# A nanobody against a putative ester cyclase

How do you grip a surface that offers so little to hold? Our site, on a putative ester cyclase from Rhodobacterales, posed that problem: a short helix rich in alanine, flanked by loops bearing a mixture of polar and nonpolar groups. Everything said here about structure and binding came from computation, not measurement.

The target: MSKRHLVERWFTAIWENNNAAVLAELLHPSVRESNTLDGMPNPHDDFPVLVEAVHRLIGRFSVDILHHMEDGDWTSTFFVLRSDVHGSEQNVSADGIVMMRFIDNQIAELRSRFDAFTFFEQLGQLPEEAMPACLAGQRLTWA

The starting nanobody: EVQLVESGGGLVQAGGSLRLSCVASGIIAENHILAWYRQPPGNERDWVATIYKDQLSYADSVKGRFTVSRDNAKNTLYLQMNSLEPEDTATYYCWDFNSRIWGQGTLVTVSS

Backbone model:
């Protein structure tokens, strides 16, 4: 199976279909994850919890791969998460990048960055203009 | 910390059946992802089957022949292996994905 197909299966099975039983199929037992969403606990414990939380927030969603590059055992994939499909409960579009290193068709290292600001801003959970305000040196506060 | 101990391995003729057990020394949370792997002689460990709550997944090479299950009251993971083939010869390991703990392994030898 190609690395592209493995990345596609990652997004479809784990994220879109919320099928955590596939994690042990796709992840090498030595898998290292160096970048997760800030404030999340142990990454091995977090994937099912994180995926379930996203489904509770927006309902069903799709992940489209916009760019995919390979260099040796590594992939770099630019993707867009969209909640514009049947079963979606919100209207969200946010992108990200995931890098994966493979050993024998399994992910041995995973590094990701997701545009959480756009995601939560679109959900109404951040003040409007939060990013420009922070860049101007303003402190965000909660009332 | 959970410790995992496999048992039930042995010598069996092709076409036979065997049930492996993996007993945990402590409580395994119901939301843990538990899996069976196998390591054929001279090869790397290969994934065999996974159970997460009511979700099951199997490697293509064992679908229809192997069944993974768990008994939470006994802190035990099982692998029922039917229609065994010589290619199933391996050391079988249980794996707790969440704690990243391996068992010691149990050897299964399938003779032709």
């Amino acid at each position: 199976m190609s690395k592209r197909h493995l990345v596609e299966r990652w997004f479809t099975a784990i994220w879109e279909n919320n099928n955590a039983a596939v994690l042990a199929e796709l992840l090498h037992p030595s898998v290292r994850e160096s970048n997760t969403l800030d404030g999340m606990p142990n990454p091995h414990d977090d994937f099912p919890v994180l995926v379930e939380a996203v489904h509770r927030l927006i309902g069903r969603f799709s992940v489209d791969i916009l760019h995919h590059m390979e260099d040796g055992d590594w992939t770099s994939t630019f993707f867009v998460l969209r909640s514009d499909v049947h079963g979606s409960e919100q209207n969200v579009s946010a992108d990200g990048i995931v890098m994966m290193r493979f050993i024998d068709n399994q992910i041995a290292e995973l590094r990701s960055r997701f545009d959480a600001f756009t995601f939560f801003e679109q959900l109404g959970q951040l003040p409007e203009e939060a990013m420009p305000a922070c860049l101007a040196g303003q402190r965000l506060t909660w009332a | 910390e959970v410790q995992l101990v496999e048992s039930g391995g042995g010598l069996v003729q092709a076409g036979g059946s065997l049930r492996l057990s993996c007993v945990a020394s402590g409580i395994i949370a119901e939301n843990h992802i538990l899996a069976w792997y196998r390591q054929p002689p001279g090869n790397e460990r290969d994934w065999v089957a996974t159970i997460y709550k009511d979700q099951l997944s199997y490697a293509d090479s064992v679908k229809g022949r192997f069944t993974v299950s768990r008994d939470n009251a006994k802190n035990t993971l099982y692998l029922q292996m039917n229609s065994l083939e010589p290619e199933d010869t391996a050391t079988y390991y249980c794996w707790d994905f969440n704690s990243r703990i391996w068992g010691q392994g149990t050897l299964v030898t399938v003779s032709s």

I have numbered each chain sequentially, without an antibody scheme.

In the starting model, the binder's Ile33, Trp47, Thr50, Tyr52 and Ser57 lay against that helix, while its Tyr37, Trp95 and Trp102 gathered around target Pro29. The binder's Gln55 and Arg100 made hydrogen bonds to the target backbone. In each round, a script made swaps in the best design so far, which I'll call the template.

## The helix and the loop facing CDR3

We began with proline in place of the binder's Ala29, and alanine in place of both Ser57 and Phe97. Predicted binding strength was higher than for the starting design. Ala57 kept serine's contact with target Ala21 and added Val22, a natural pairing of small nonpolar groups. Position 97 traded target Leu27 for His44, which binder Ile33 now touched too, and binder Asn98 engaged target Asn42 and Asp45. The new proline made no steady contact. Perhaps removing the ring let CDR3 settle closer, though no swap was tested alone. All three entered the template.

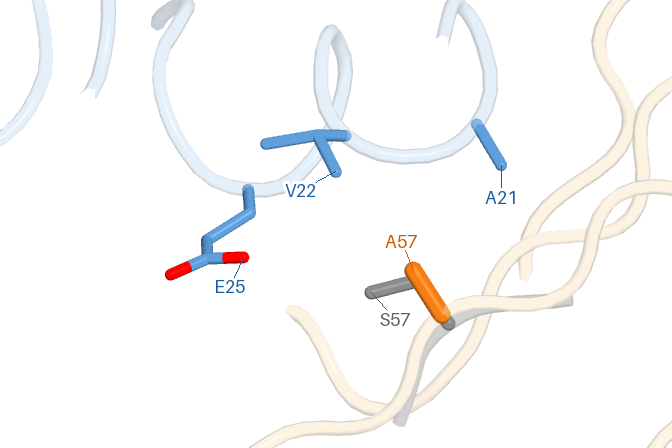
Alanine (orange) in place of Ser57 (gray), with target Ala21, Val22 and Glu25 (blue). Throughout, dashed lines are the polar contacts of just the one model drawn; the description keeps to bonds found in a majority of the models.

Round two put aspartate in place of Glu30, leucine in place of Ala97 and arginine in place of Ser99. Interaction with the target was predicted to be disfavoured, so the template stood. Leu97 lay against target Leu23 and Ala24 instead of His44, binder Ile33 also lost His44, and binder Asn98 lost its backbone hydrogen bond to target Asn42. Positions 30 and 99 made no steady contact before or after, which made leucine's bulk the likelier cause.

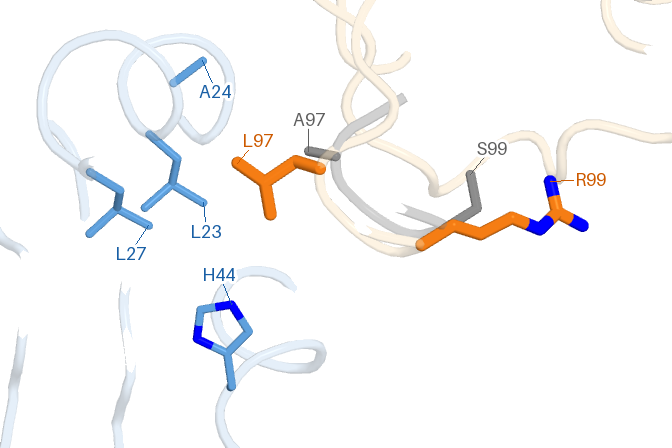
Leucine in place of Ala97 and arginine in place of Ser99, with target Leu23, Ala24, Leu27 and His44.

Next came serine in place of Ala35 and proline in place of Arg100. Checked in silico, this looked like a large downgrade, with no reliable binding arrangement. Ala35 had only grazed target Ala24, but Arg100 had hydrogen-bonded to the backbone of target Val31, and proline had no donor to offer.

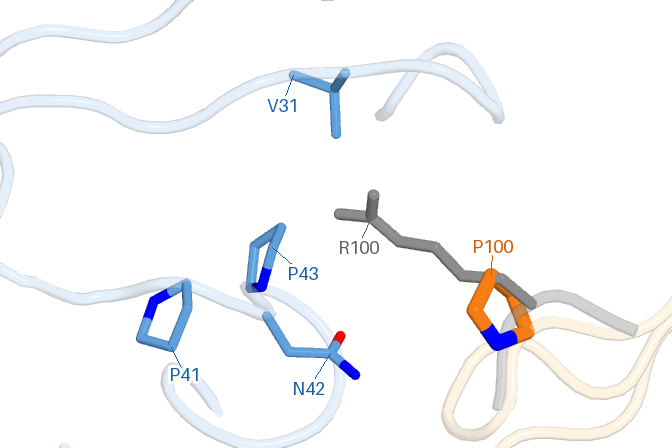
Proline in place of Arg100, with target Val31, Pro41, Asn42 and Pro43.

With tyrosine in place of both Ile33 and Arg100, the modelled complex seemed far more loosely bound. Its geometry was uncertain, but a ring may have crowded isoleucine's spot by target Leu23 and His44, while the second swap removed the arginine that had reached target Val31.

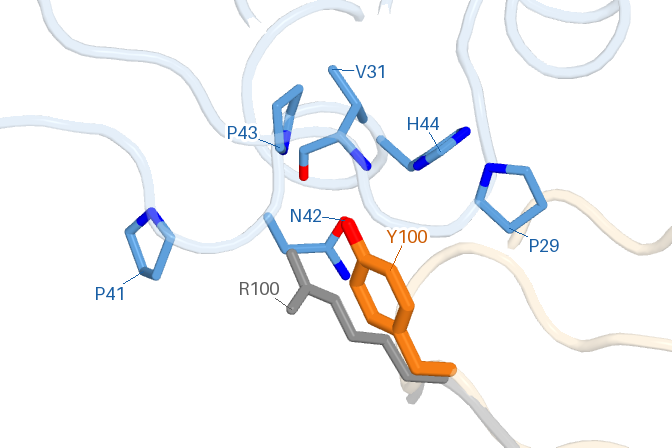
Tyrosine in place of Arg100, overlaid on the template's pose near target Pro29, Val31 and His44.

## Around target Ala21, Pro29 and His44

Round five put alanine in place of Thr50 and arginine in place of Trp95. The pair increased predicted affinity, and both swaps were carried forward. Ala50 kept target Ala21 but gave up Ala24; Arg95 kept target Pro29 but gave up His44. Elsewhere, binder Tyr52 reached target Pro48, and binder Leu56 and Asn98 gained hydrogen bonds to target Asn19 and His44, respectively. Binder Tyr37, Gln55 and Asn98 also shed contacts. A smaller residue against the helix may have let the interface reseat, but the credit belonged to the pair.

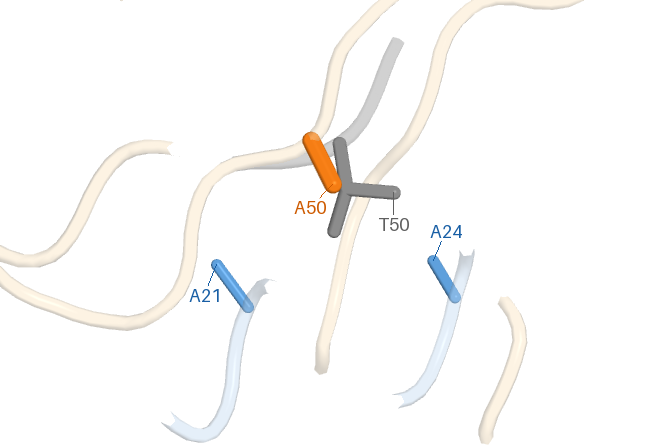
Alanine in place of Thr50, with target Ala21 and Ala24.

For histidine in place of Ile33 and aspartate in place of Ala97, computed binding strength fell far below the template's, and no dependable complex emerged. Both old side chains had offered nonpolar surface to target His44. Burying polar groups there plausibly cost more in lost hydration than it repaid.

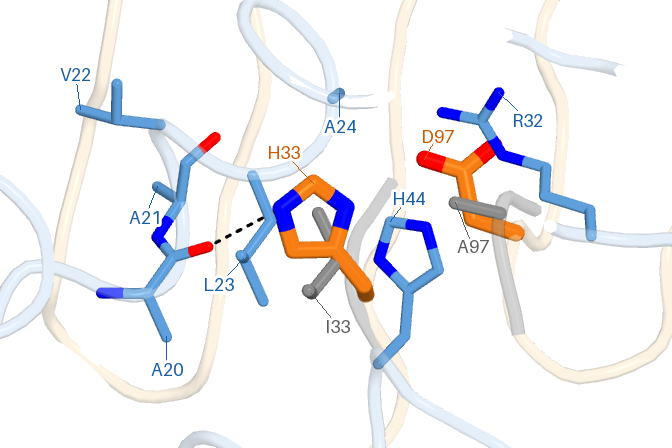
Histidine in place of Ile33 and aspartate in place of Ala97, with target Leu23, Arg32 and His44.

Round seven brought leucine in place of Ile33, valine in place of Ala50 and leucine in place of Arg95. Binding was predicted to be strongly disfavoured. The old residues had touched target Leu23, His44, Ala21 and Pro29; the new ones could not be placed with confidence. All were hydrophobic, which suggested that shape mattered as well as greasiness.

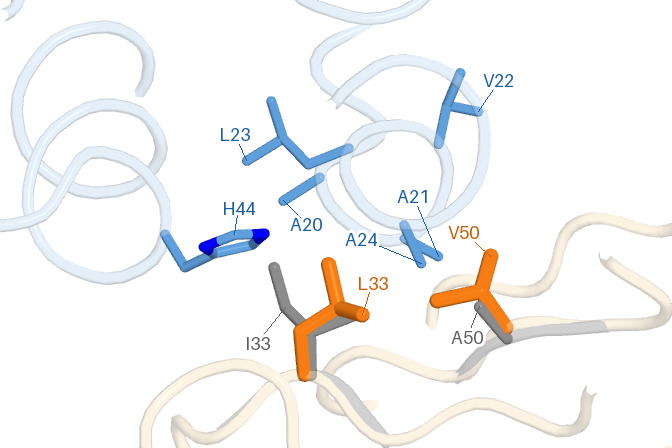
Leucine in place of Ile33 and valine in place of Ala50, overlaid on the template's pose near target Ala21, Leu23 and His44.

Glycine in place of Ala35, with glutamate in place of Tyr52, looked like a major downgrade in silico. No clear docking remained. Tyrosine's ring had covered target Ala20, Ala21 and Pro48, a patch probably ill suited to a carboxylate, and glycine may also have loosened the binder's fold.

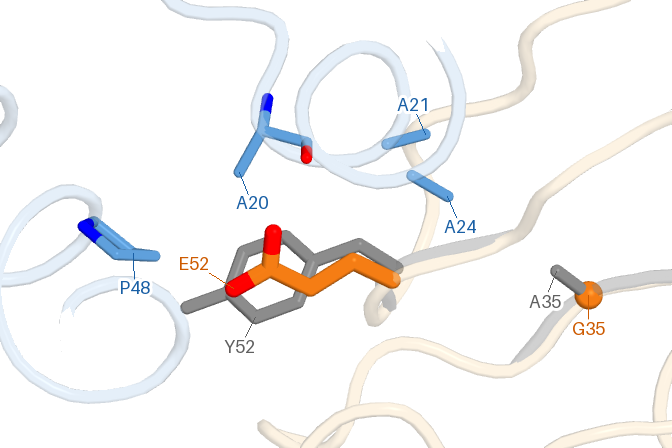
Glutamate in place of Tyr52 and glycine in place of Ala35, overlaid on the template's pose near target Ala20, Ala21, Ala24 and Pro48.

With proline in place of Ala57 and lysine in place of Arg95, the predicted complex seemed much more loosely bound, and its arrangement was unresolved. Lysine preserved the charge of the residue that had met target Pro29. I would sooner suspect proline, which could have distorted the backbone where alanine had fitted against target Ala21 and Val22.

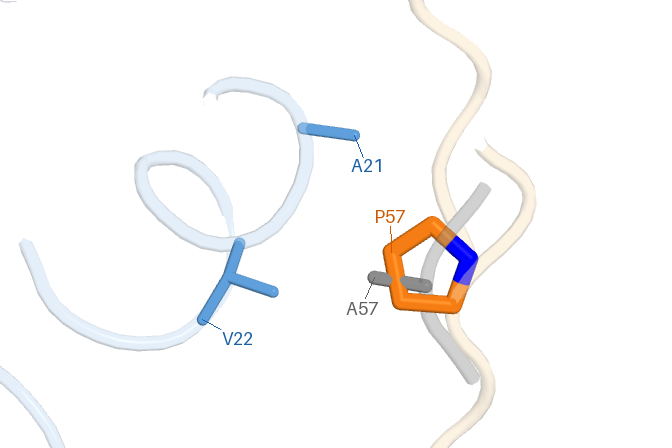
Proline in place of Ala57, with target Ala21 and Val22.

In round ten, valine in place of Ile51 and aspartate in place of Arg95 decreased predicted affinity. Position 51 brushed target Ala21 either way. Asp95 exchanged the contact with target Pro29 for a salt bridge to target Arg32. Notice that gaining a charge pair was not enough; the lost packing may have been worth more.

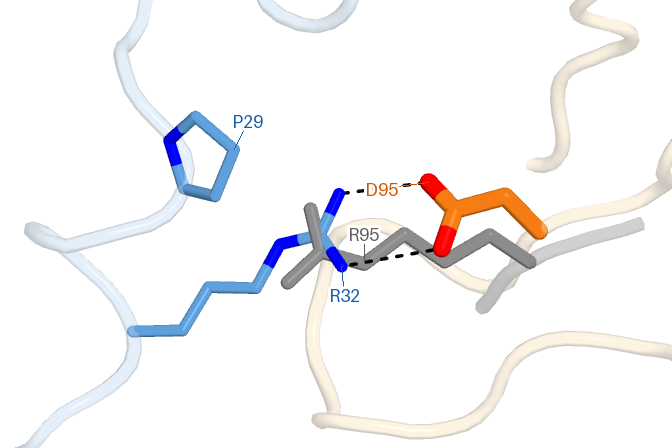
Aspartate in place of Arg95, with target Pro29 and Arg32.

## CDR2 and the start of the helix

Still on the round-five template, we saw glutamate in place of Tyr52 again, now with alanine in place of Leu56. Predicted binding strength was far lower, with no trustworthy structure. Leu56 had bonded to target Asn19 through its backbone, as alanine could in principle, so suspicion fell again on losing the ring over target Ala20 and Ala21.

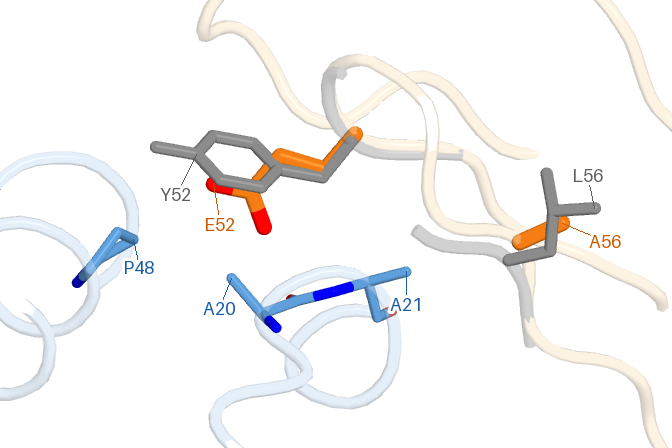
Glutamate in place of Tyr52 and alanine in place of Leu56, overlaid on the template's pose near target Ala20, Ala21 and Pro48.

With leucine in place of Ala50 and asparagine in place of Gln55, interaction was expected to be heavily disfavoured. The model settled on no clear fit. Glutamine had reached the backbone of target Asn18 and Ala20; asparagine, a carbon shorter, may have fallen short, while leucine may have crowded target Ala21.

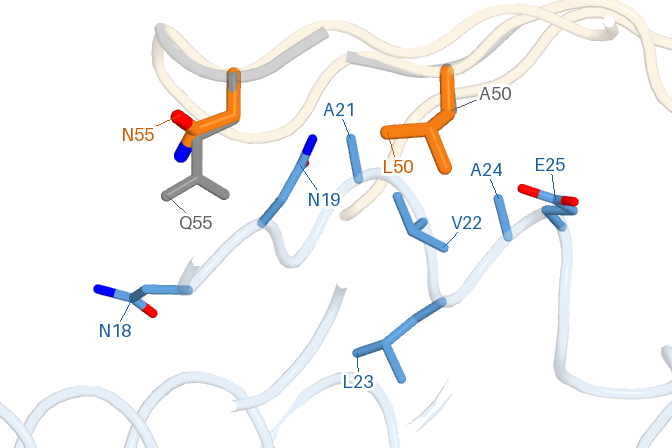
Asparagine in place of Gln55 and leucine in place of Ala50, overlaid on the template's pose near target Asn18, Ala20 and Ala21.

Round thirteen put phenylalanine in place of Leu56 and tryptophan in place of Arg95. Checked in silico, it looked like an upgrade, and it became the template. The restored tryptophan rested on target Pro29, as arginine had. Phe56 lost the backbone hydrogen bond and only skimmed target Asn19 and Ala21. An aromatic face may have suited the proline, but the contacts did not really explain the gain.

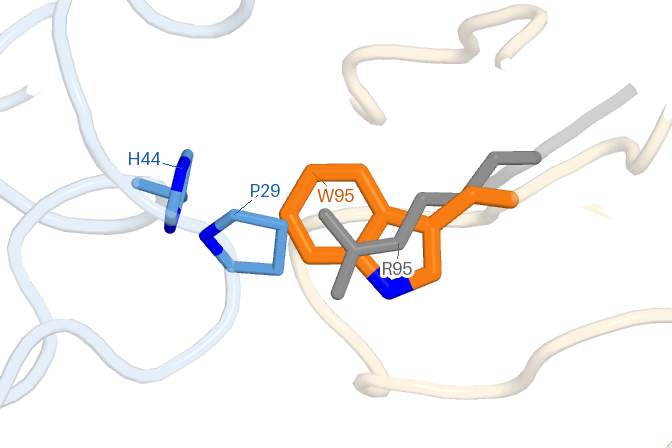
Tryptophan in place of Arg95, with target Pro29 and His44.

## CDR1 and CDR2 along the helix face

With proline in place of Ile33, phenylalanine in place of Tyr52 and tyrosine in place of Arg100, the computed complex seemed far less tightly bound. Packing at target Leu23 and His44 and the hydrogen bond to target Val31 were all at risk, although phenylalanine kept a ring for target Ala20 and Ala21. Without a credible structure or separate swaps, the worth of Tyr52's hydroxyl stayed unknown.

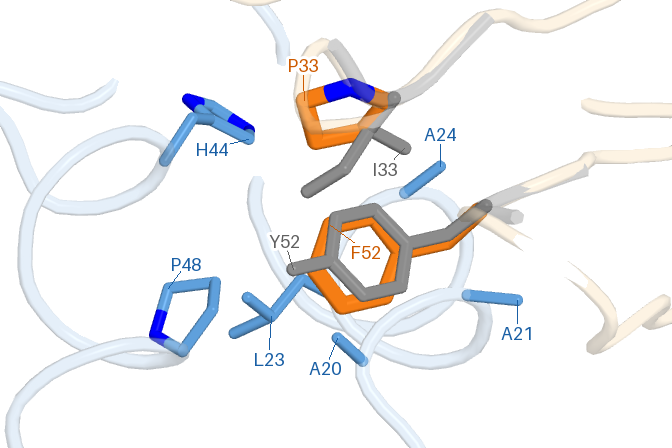
Proline in place of Ile33 and phenylalanine in place of Tyr52, overlaid on the template's pose near target Ala20, Ala21, Leu23 and His44.

Phenylalanine in place of Ala50, glutamine in place of Tyr52 and leucine in place of Ala57 sharply decreased predicted affinity and left the docking uncertain. All three old residues had met target Ala21. Enlarging both alanines probably left the helix too little room, just as it lost its aromatic cover.

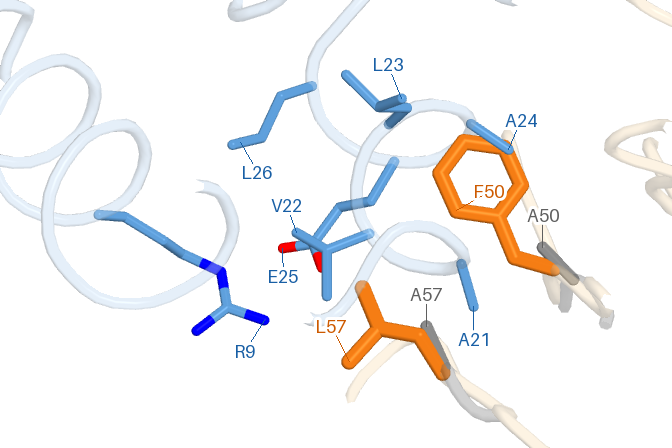
Leucine in place of Ala57 and phenylalanine in place of Ala50, overlaid on the template's pose near target Ala21, Val22 and Ala24.

Round sixteen put tyrosine in place of Ile33 and phenylalanine in place of Ala35. Interaction was predicted to be strongly disfavoured, with no convincing complex. The old residues had sat by target Leu23, His44 and Ala24, where there may have been no space for two rings.

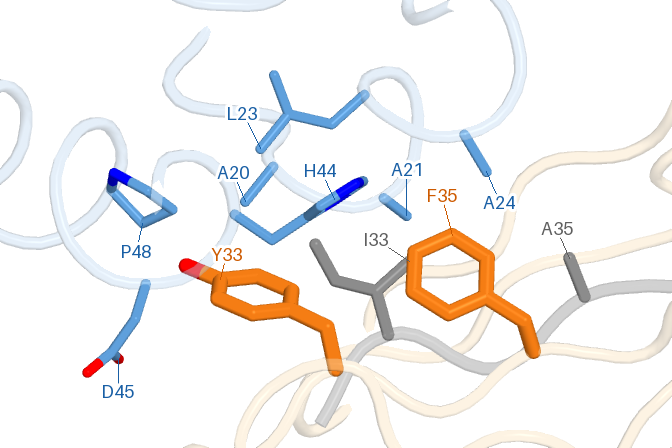
Tyrosine in place of Ile33 and phenylalanine in place of Ala35, with target Leu23, Ala24 and His44.

For aspartate in place of Tyr52 and glutamate in place of Gln55, modelled binding strength was far below the template's, and the binder found no reliable position. Aspartate removed the ring from target Ala20 and Ala21. Glutamate kept glutamine's length but lacked its hydrogen-bond donor, probably a poor trade beside the backbone of target Asn18.

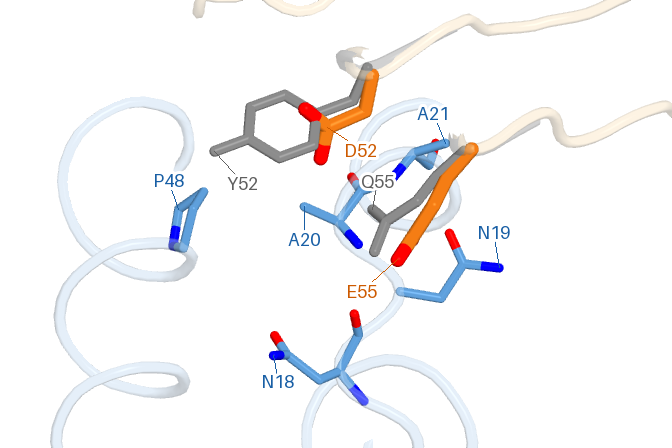
Glutamate in place of Gln55 and aspartate in place of Tyr52, overlaid on the template's pose near target Asn18, Asn19, Ala20 and Ala21.

## The whole interface

The best design came from round thirteen and was predicted to bind far better than the start, with a confidently modelled interface. Its new residues were Pro29, Ala50, Phe56, Ala57 and Ala97.

Its sequence: EVQLVESGGGLVQAGGSLRLSCVASGIIPENHILAWYRQPPGNERDWVAAIYKDQFAYADSVKGRFTVSRDNAKNTLYLQMNSLEPEDTATYYCWDANSRIWGQGTLVTVSS

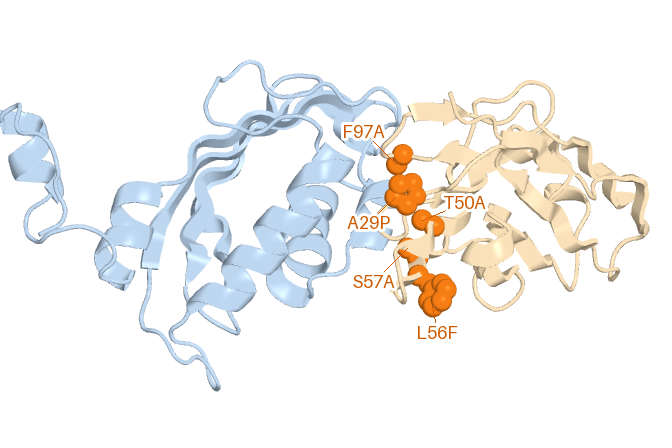
The final complex, with the target pale blue, the binder pale orange and the side chains that differ from the start as orange spheres.

So what did this target want? Swaps always came in groups, so each preference is an inference. The predictions favoured small side chains at binder positions 50 and 57 against the helix, and at 97 against target His44. Around those, they favoured the binder's branched Ile33 on target Leu23 and His44, its aromatic Trp47 and Tyr52 over the helix, and its Tyr37, Trp95 and Trp102 around target Pro29, though arginine also served at 95. Polar anchoring came from binder Gln55, Asn98 and Arg100, largely through hydrogen bonds to the target backbone.

The predictions went against designs with added bulk at binder positions 35, 50, 57 or 97, acids at 52, 55, 95 or 97, or any of the replacements tried for Ile33, Tyr52 and Arg100. They favoured leaving the helix room, covering its nonpolar face and keeping the backbone hydrogen bonds on either side.